The target was the YokE-like PH domain-containing protein from the Terrabacteria group.

Target sequence: MTDIIYKKIKDFKKRYPATISWRLKAHSKVAAEHINDDEEVLYAFAAQKLPSVFNVTSTYAIVLTDKRILLAQKRLIFGYFYYTITPDMFNDLTLKMGLFWGKVIIDTVKETVCLTFISKSALREIETVLSKYMMQEKRQYETEITDEEHNKLKAELRDISENGEK

Starting nanobody binder (both chains numbered sequentially, with no antibody scheme): QVQLVESGGGMVQPGGSLRLSCAASGFLVLLSEMSWVRRAPGKGPEWVSSIEPISGDTLYADSVKGRFTISRDNAKNTLYLQMNSLKPEDTALYYCAKLSTTKAGESYDWGQGTQVTVSS

The predicted pose of the binder on its target:
């Protein structure tokens, strides 16, 4: 799980190298330790979280799962921070483009989360992902499916997936 | 709850074209590795094509390269397979698949499939 999260964060950093972030594997490990066994990691990136007075300690891993948004940080001396945003906590999403970097502001029922020093070119990707993620809960509907056919095909394709992966 | 509904199959002559659709709900196609898989009569499943989450990078089986095109519409949360220059060996039940990766490992969710039949 740590490697999955860390890879997604590294891929984000490759796409958007102007984003200021560090110690990405350490933060990824904290996130992985707080993810449930049946929880799927969908997206991850890293950014600085306000307040910015102590910028060295403000890098967080931001991990989207099928259940929630997790923010995780490994502290420099010892310990860690983590907390979550569930879909029911979400009020609004604001993006602000500054002169050199962008900000992502997530307004929740508990607090306002401000993510900073993000590449300006990354803002569109983050907006698309977060907006669609938060709207997913409003578009869900129930549908019955043929369980027998699904289970049979899942087992067969698991074997193919194992052979098809690197 | 994850649901996948394939459509657009049918009968077509060799050299013809079809476009398959997969309507997804309970998850975002944009954030998922999505695949097309087919099962010919009397045979096991065969991977056809995949599209990566976010980047949209595509992969194809050698048997379909240059003839099939996988795509997605993130606004409609729908996956497509454009099938051109169809051959009798493309006759199969085509499934849309979503990969999930958890601490327990990898698993797939599938639709019921849509039948494609290529015959004279």
């Amino acid at each position: 799980m740590t490697d999955i999260i860390y890879k997604k964060i590294k891929d984000f950093k490759k796409r958007y190298p102007a984003t200021i972030s560090w110690r990405l594997k350490a933060h990824s490990k904290v996130a992985a330790e707080h993810i449930n066994d049946d929880e799927e990691v969908l997206y991850a990136f890293a950014a600085q979280k306000l307040p910015s007075v102590f910028n060295v300690t403000s890098t967080y891993a931001i991990v989207l799962t099928d259940k929630r948004i997790l923010l995780a940080q490994k502290r420099l001396i010892f310990g860690y921070f983590y907390y979550t945003i569930t879909p029911d906590m979400f009020n609004d999403l604001t993006l602000k483009m500054g002169l050199f970097w962008g900000k992502v502001i997530i307004d929740t029922v508990k607090e306002t989360v401000c993510l900073t020093f993000i590449s300006k070119s990354a803002l569109r990707e983050i907006e698309t992902v977060l907006s669609k993620y938060m709207m997913q809960e409003k578009r869900q509907y129930e549908t019955e499916i043929t369980d027998e056919e699904h289970n049979k095909l899942k087992a067969e394709l698991r074997d193919i997936s194992e052979n098809g992966e690197k | 709850q994850v649901q996948l509904v394939e459509s657009g199959g049918g009968m077509v002559q060799p050299g013809g074209s079809l476009r398959l659709s997969c309507a997804a709900s309970g998850f975002l196609v944009l954030l998922s590795e999505m695949s097309w898989v087919r099962r010919a009569p009397g045979k096991g499943p065969e991977w056809v094509s995949s599209i990566e989450p976010i980047s949209g990078d595509t992969l194809y089986a050698d048997s379909v390269k240059g003839r099939f095109t996988i795509s997605r519409d993130n606004a409609k949360n729908t996956l497509y397979l454009q099938m051109n220059s169809l051959k009798p060996e493309d006759t199969a039940l085509y499934y849309c698949a979503k990969l999930s990766t958890t601490k327990a490992g990898e698993s797939y969710d599938w639709g019921q499939g849509t039948q494609v039949t290529v015959s004279s």

All structures and substitution effects described here were predicted by computation, and none was measured in an experiment.

The first mutant combined L31I in CDR1 with S107Y in CDR3. Binder Leu31 had rested against target Leu42 and Val129, while Ser107 had grazed target Arg158. Predicted affinity decreased. Ile31 reached the same hydrophobic pair from a shifted pose, and Tyr107 found no lasting partner. The branching of isoleucine may have fitted less well, but either substitution could have been responsible.

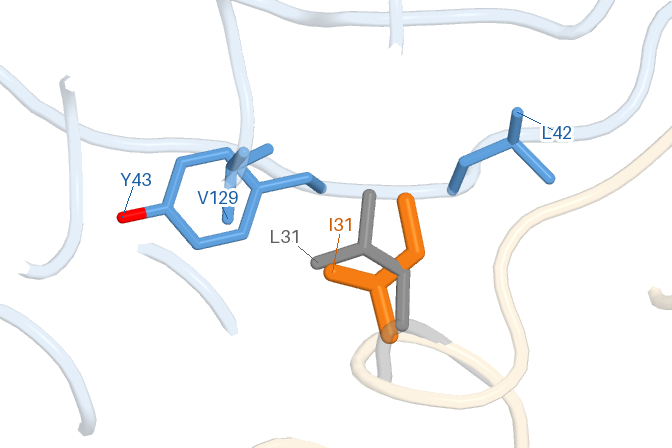
L31I with target Leu42, Tyr43 and Val129, the old binder laid onto the new pose (old side chain gray, new one orange, target residues blue). These views use one predicted model apiece and draw its polar contacts as dashes; only those that persist from model to model count as bonds in the text.

L31K and I54V changed the same leucine along with Ile54 in CDR2, which had lain against target Tyr43 and Glu125. This mutant was predicted to bind worse. The nanobody took a different pose, in which neither new residue held a steady contact. A likely cause was the cost of placing a charged lysine against a hydrophobic patch.

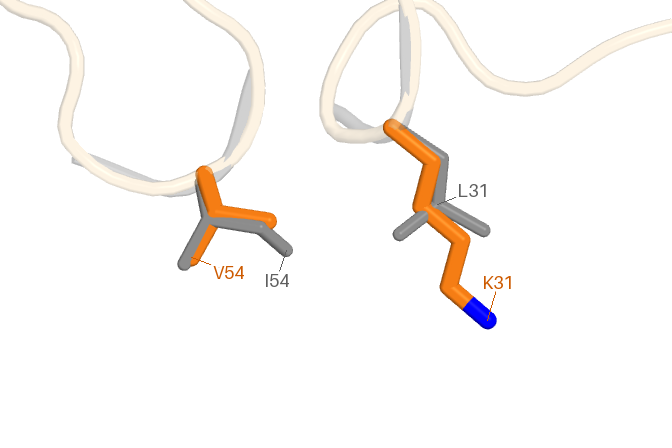
L31K and I54V, with the old binder overlaid on the new pose and no target residue near enough to draw.

E106D shortened a CDR3 glutamate that had only brushed target Arg158 and Ser161. The predicted effect was neutral, and the starting design remained the parent sequence. The pose shifted and Asp106 made no stable contact, suggesting that those light touches had contributed little.

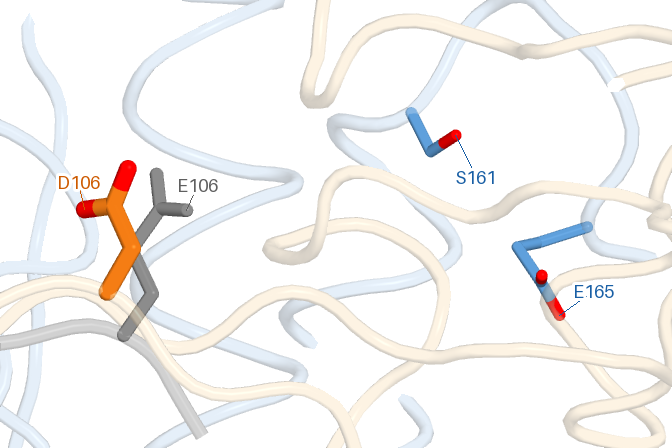
E106D with target Ser161 and Glu165.

F27P and E106R reversed the charge of that glutamate and replaced a CDR1 phenylalanine at the fringe of target Gln136. Predicted affinity stayed about level, and neither substitution was kept. Pro27 still skimmed target Gln136, and Arg106 had no regular partner. In the shifted pose, binder Thr101 gained a backbone-to-backbone hydrogen bond with target Val41, without evident net benefit.

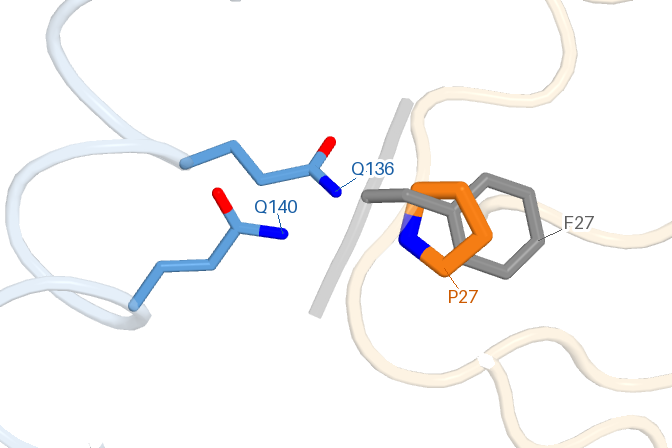
F27P with target Gln136 and Gln140.

L31V and T102N altered the leucine on target Leu42 and Val129 and a CDR3 threonine that had lain along the target's acidic loop at Asp38, Glu39 and Glu40. The mutant was expected to be a weaker binder. It could not be placed reliably on the target, so no contacts were available to explain the result.

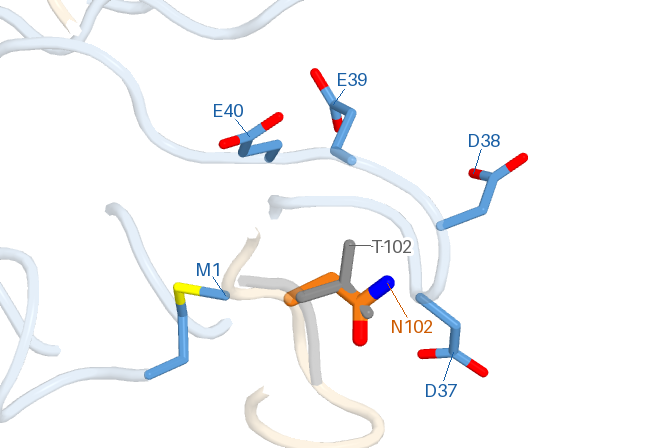
T102N with target Met1, Asp37, Asp38, Glu39 and Glu40.

L99F and Y108F put two phenylalanines into CDR3. Leu99 had made marginal contact with target Glu40, and Tyr108 had leaned on target Ser161 and hydrogen-bonded to it. Predicted binding was essentially unchanged, so the parent sequence stood. Phe99 remained marginal, Phe108 lost the serine contact, and binder Ala104 gained a backbone-to-backbone hydrogen bond with target Asp37. The tyrosine's bond was apparently either dispensable or compensated.

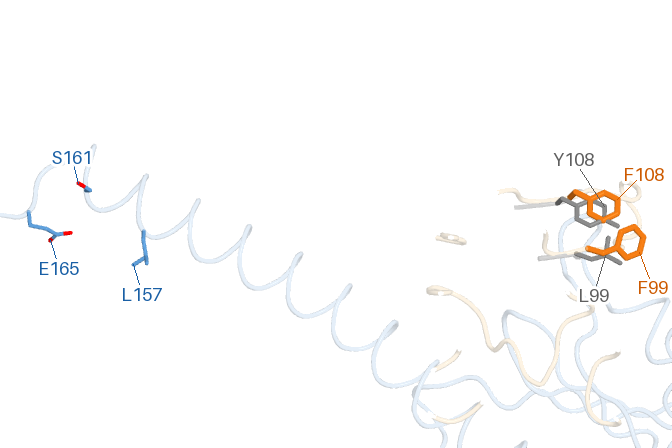
Y108F and L99F with target Leu157, Ser161 and Glu165.

I54V and S55T were neighbours in CDR2, where Ile54 had contacted target Tyr43 and Glu125 and Ser55 had lacked a steady partner. The modelled interface improved, and this mutant became the parent sequence. Val54 kept both contacts and added target Val129, while Thr55 settled against target Arg15. The pose shifted, costing binder Ser100 its hydrogen bond to target Glu40 and binder Thr102 its contact with target Glu39. A closer CDR2 fit probably outweighed those losses, although the share of each substitution was unknown.

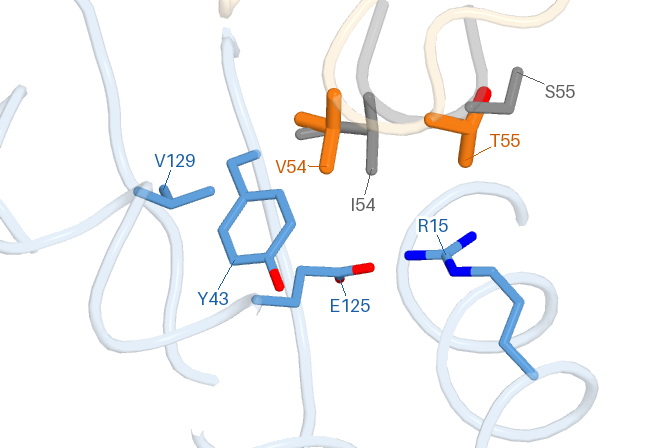
I54V and S55T with target Arg15, Tyr43, Glu125 and Val129.

L30Y and K98Y replaced a CDR1 leucine that had touched target Lys132 and a CDR3 lysine that had formed a salt bridge with target Glu40. Predicted affinity decreased sharply. In a shifted pose, Tyr30 spread across target Thr128, Val129 and Lys132, and Tyr98 hydrogen-bonded to Glu40. Trading a charge pair for a neutral bond at the acidic loop plausibly hurt, though the added bulk at position 30 may also have mattered.

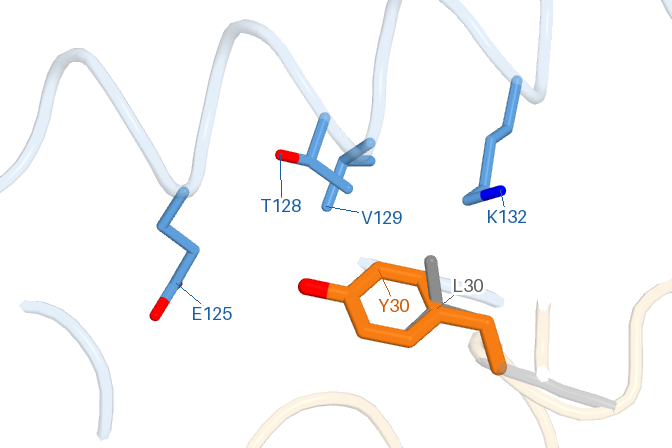
L30Y with target Glu125, Thr128, Val129 and Lys132, the old binder superposed on the new pose.

V54P exchanged the valine that had sat against target Tyr43, Glu125 and Val129. The mutant was predicted to bind about as well as the parent sequence and was not adopted. Pro54 retained target Tyr43 and Glu125 but lost Val129, which suggested that this particular contact was not essential.

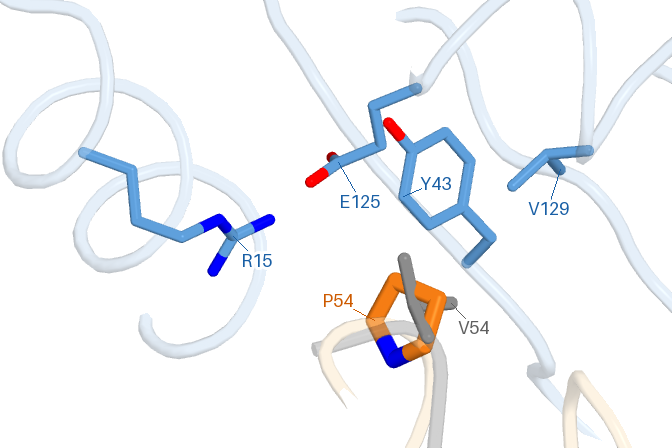
V54P with target Arg15, Tyr43, Glu125 and Val129, the old binder laid onto the new pose.

L28Y and L99Y enlarged two binder leucines. Leu28 in CDR1 had rested on Lys132 and Gln136 in a target helix, while Leu99 had just reached target Glu40. The predicted effect was strongly negative. Tyr28 contacted target Lys132, Tyr133 and Gln136 and hydrogen-bonded to the helix backbone, and Tyr99 grazed target Glu40 and Ser161. As the pose shifted, the framework gained contacts, including a salt bridge from binder Arg39 to target Glu156. These gains did not explain the decline, though the larger rings may have forced a less favorable placement.

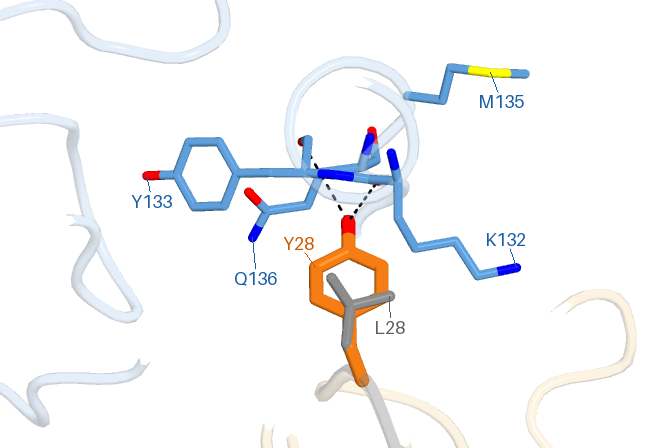
L28Y with target Lys132, Tyr133, Met135 and Gln136, the old binder overlaid on the new pose.

S100R replaced a CDR3 serine that by then only brushed target Glu40. Predicted affinity increased, and the substitution was carried forward. Arg100 lay against target Glu40 and hydrogen-bonded to the backbone of target Asp38. Binder Thr101 gained a backbone bond with target Val41, while binder Lys103 lost one with target Asp37. A long, positively charged hydrogen-bond donor probably suited the acidic loop, which the serine had scarcely reached in this pose.

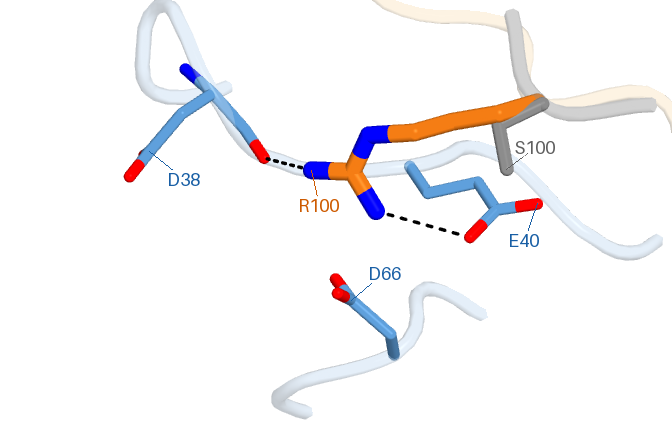
S100R with target Asp38, Glu40 and Asp66.

R100N then swapped that arginine, with its contacts to target Asp38 and Glu40, for a shorter, neutral residue. The modelled interface deteriorated, and Arg100 stayed. Asn100 made only glancing contact with target Glu40, and the bond between binder Thr101 and target Val41 disappeared. This supported the idea that position 100 helped when it engaged the loop directly.

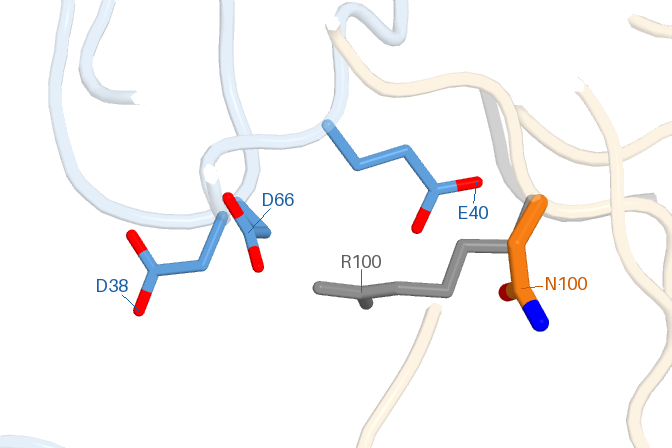
R100N with target Asp38, Glu40 and Asp66.

A104R and E106R added positive charge to CDR3, where Ala104 had lightly touched target Asp37 and Glu106 had no persistent contact. The mutant was expected to be a stronger binder and became the parent sequence. Arg104 lay along target Asp37 and Asp38, forming a salt bridge with the latter, and in the shifted pose binder Lys103 recovered its backbone bond with Asp37. Arg106 had no steady partner. The salt bridge was a plausible explanation, but the charge reversal at 106 could also have helped near an acidic surface.

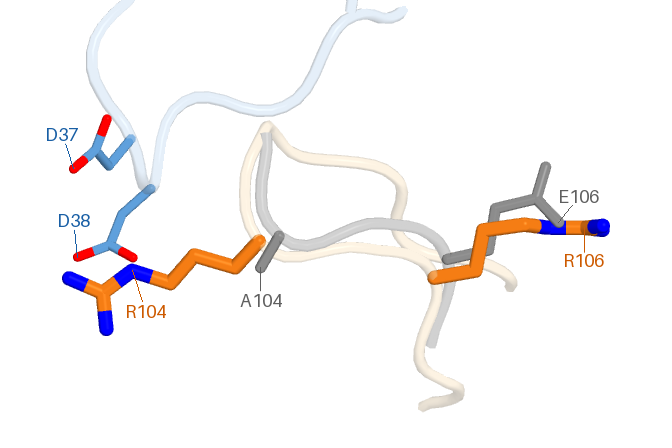
A104R and E106R with target Asp37 and Asp38.

L28E and R104Y changed the leucine on target Lys132 and Gln136 and the arginine on target Asp37 and Asp38. The predicted effect was negative. Glu28 formed a salt bridge with target Lys132 and still met Gln136, whereas Tyr104 kept only target Asp37. The pose shifted, binder Thr102 left target Glu39, and binder Lys103 lost its bonds to the backbone of target Ala32 and Asp37. The new charge pair apparently could not offset a looser hold by CDR3.

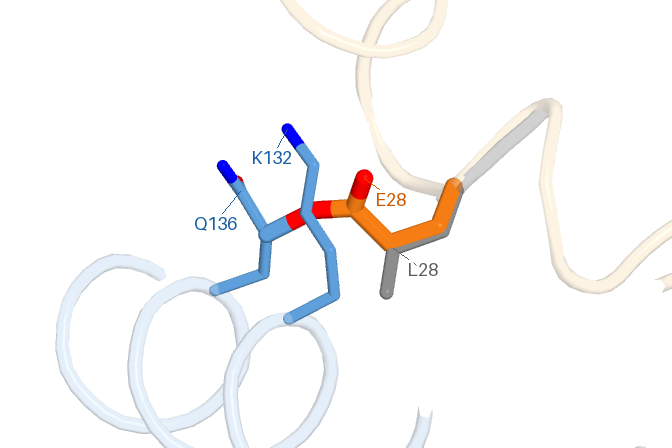
L28E with target Lys132 and Gln136, the old binder superposed on the new pose.

L99V trimmed the CDR3 leucine at the edge of target Glu40. Predicted affinity hardly moved, and the leucine was retained. Val99 was equally peripheral, although the pose shifted and binder Arg104 no longer rested on target Asp37. The side chain at 99 seemed to contribute little directly.

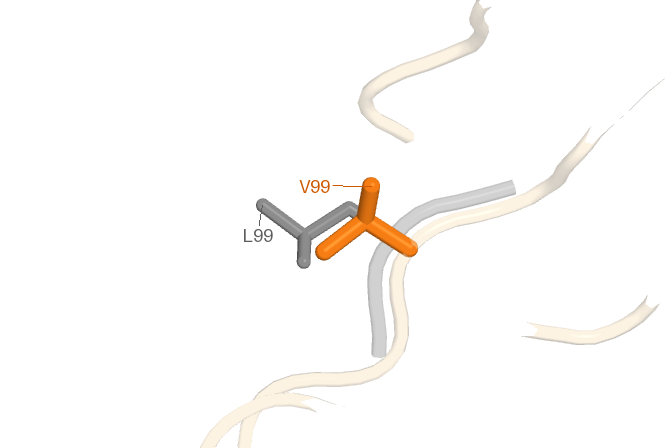
L99V, with no target residue close enough to be shown.

R100S and T101V altered adjacent CDR3 residues. Arg100 had engaged target Asp38 and Glu40, while Thr101 had touched target Ile4 and shared a backbone bond with target Val41. The mutant was predicted to bind similarly, leaving the parent sequence in place. In a shifted pose, Ser100 hydrogen-bonded to target Glu40, Val101 kept only target Ile4, and binder Thr102 gained a bond to the backbone of target Asp37. These alternative bonds may have made up for the arginine.

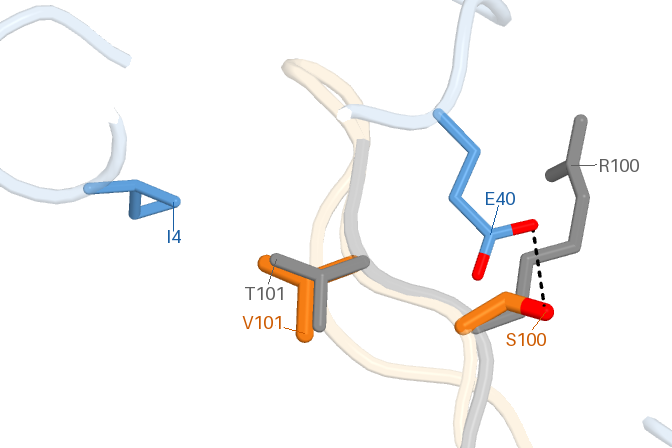
T101V and R100S with target Ile4 and Glu40, the old binder laid onto the new pose.

G26Y and T102Y replaced a CDR1 glycine whose backbone had hydrogen-bonded to target Gln140 and the threonine along target Asp38, Glu39 and Glu40. The modelled interface deteriorated greatly. Tyr26 merely skimmed target Gln136 and Gln140. Tyr102 kept the threonine's partners, but the pose shifted: binder Arg100 lost its bond to target Asp38, and target Asp37 lost its backbone bond with binder Lys103 and its contact with binder Arg104. One or both sites probably lacked room for an aromatic ring.

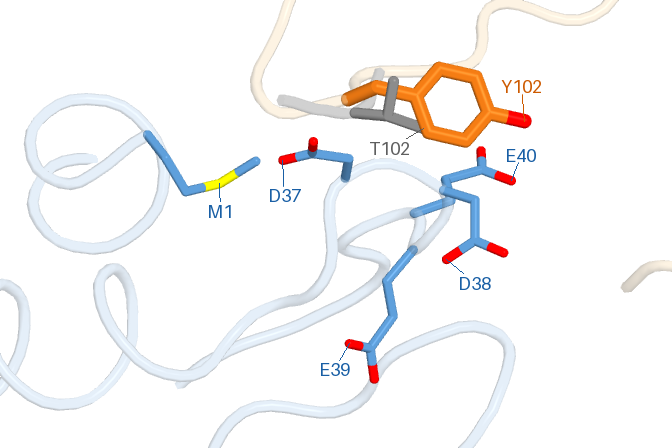
T102Y with target Met1, Asp37, Asp38, Glu39 and Glu40, the old binder overlaid on the new pose.

K98R and K103F changed two CDR3 lysines. Lys98 had paired with target Glu40, while Lys103 had nestled against target Met1, Ile35 and Asp37 and hydrogen-bonded to the backbone of target Ala32 and Ile35. This mutant was predicted to bind worse. Arg98 preserved the salt bridge in a shifted pose. Phe103 touched more of the target, including Ile4 and Val41, and kept the backbone bond with Asp37, but its ring could not donate the bonds to Ala32 and Ile35. Their loss was a likely cause, although K98R was not tested alone.

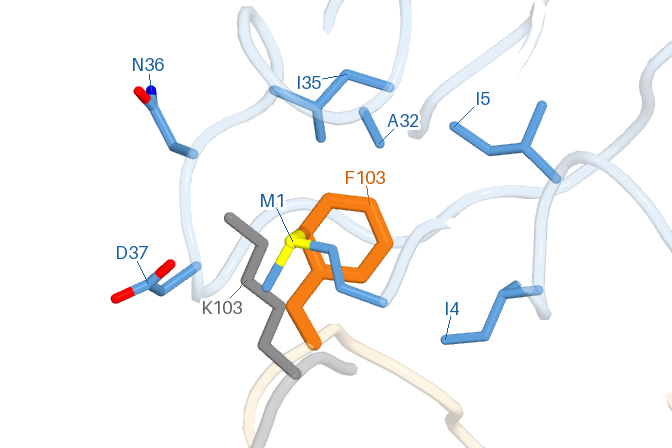
K103F with target Met1, Ile4, Ala32, Ile35 and Asp37, the old binder superposed on the new pose.

The best design overall carried I54V, S55T, S100R, A104R and E106R, and was predicted to bind far better than the starting nanobody. Its interface was modelled with moderate confidence.

Final sequence: QVQLVESGGGMVQPGGSLRLSCAASGFLVLLSEMSWVRRAPGKGPEWVSSIEPVTGDTLYADSVKGRFTISRDNAKNTLYLQMNSLKPEDTALYYCAKLRTTKRGRSYDWGQGTQVTVSS

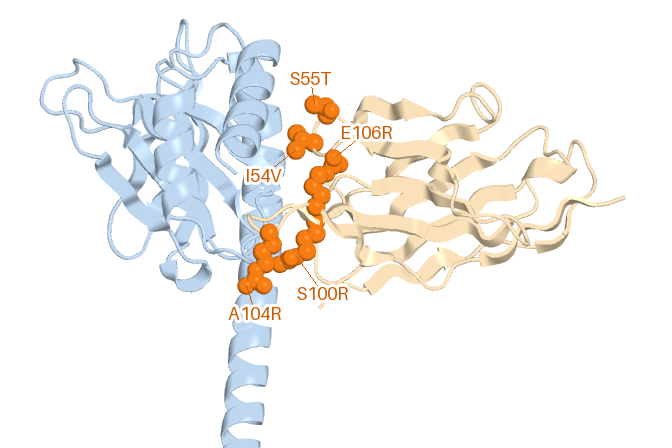
The whole final complex, with the target pale blue, the binder pale orange and side chains that differ from the start as orange spheres.

The predictions favored a positively charged, hydrogen-bonding CDR3 against the target's acidic loop from Asp37 to Glu40. On the binder, this meant salt bridges from Lys98 and Arg104, a lysine at 103 to reach target backbone oxygens, and compact residues at 101 and 102. Position 100 did best with a donor that reached the loop, either arginine or, in one combination, serine. Elsewhere the models favored modestly sized side chains: Leu28 on target Lys132 and Gln136, Leu31 on target Leu42 and Val129, valine or proline at 54 on target Tyr43 and Glu125, and Thr55 on target Arg15, with Gly26 offering its backbone to target Gln140.

Binder positions 27 and 106 tolerated the changes tried, and 99 accepted valine or phenylalanine. The predictions disfavored asparagine at 100 and mutants that replaced Leu28 or Leu31 or removed the charge at 98, 103 or 104. The largest predicted losses came with pairs of tyrosines placed in CDR1 and CDR3, even when they added contacts. Apart from R100N, these cautions rested on double substitutions, so they applied more firmly to the pairs than to any single residue.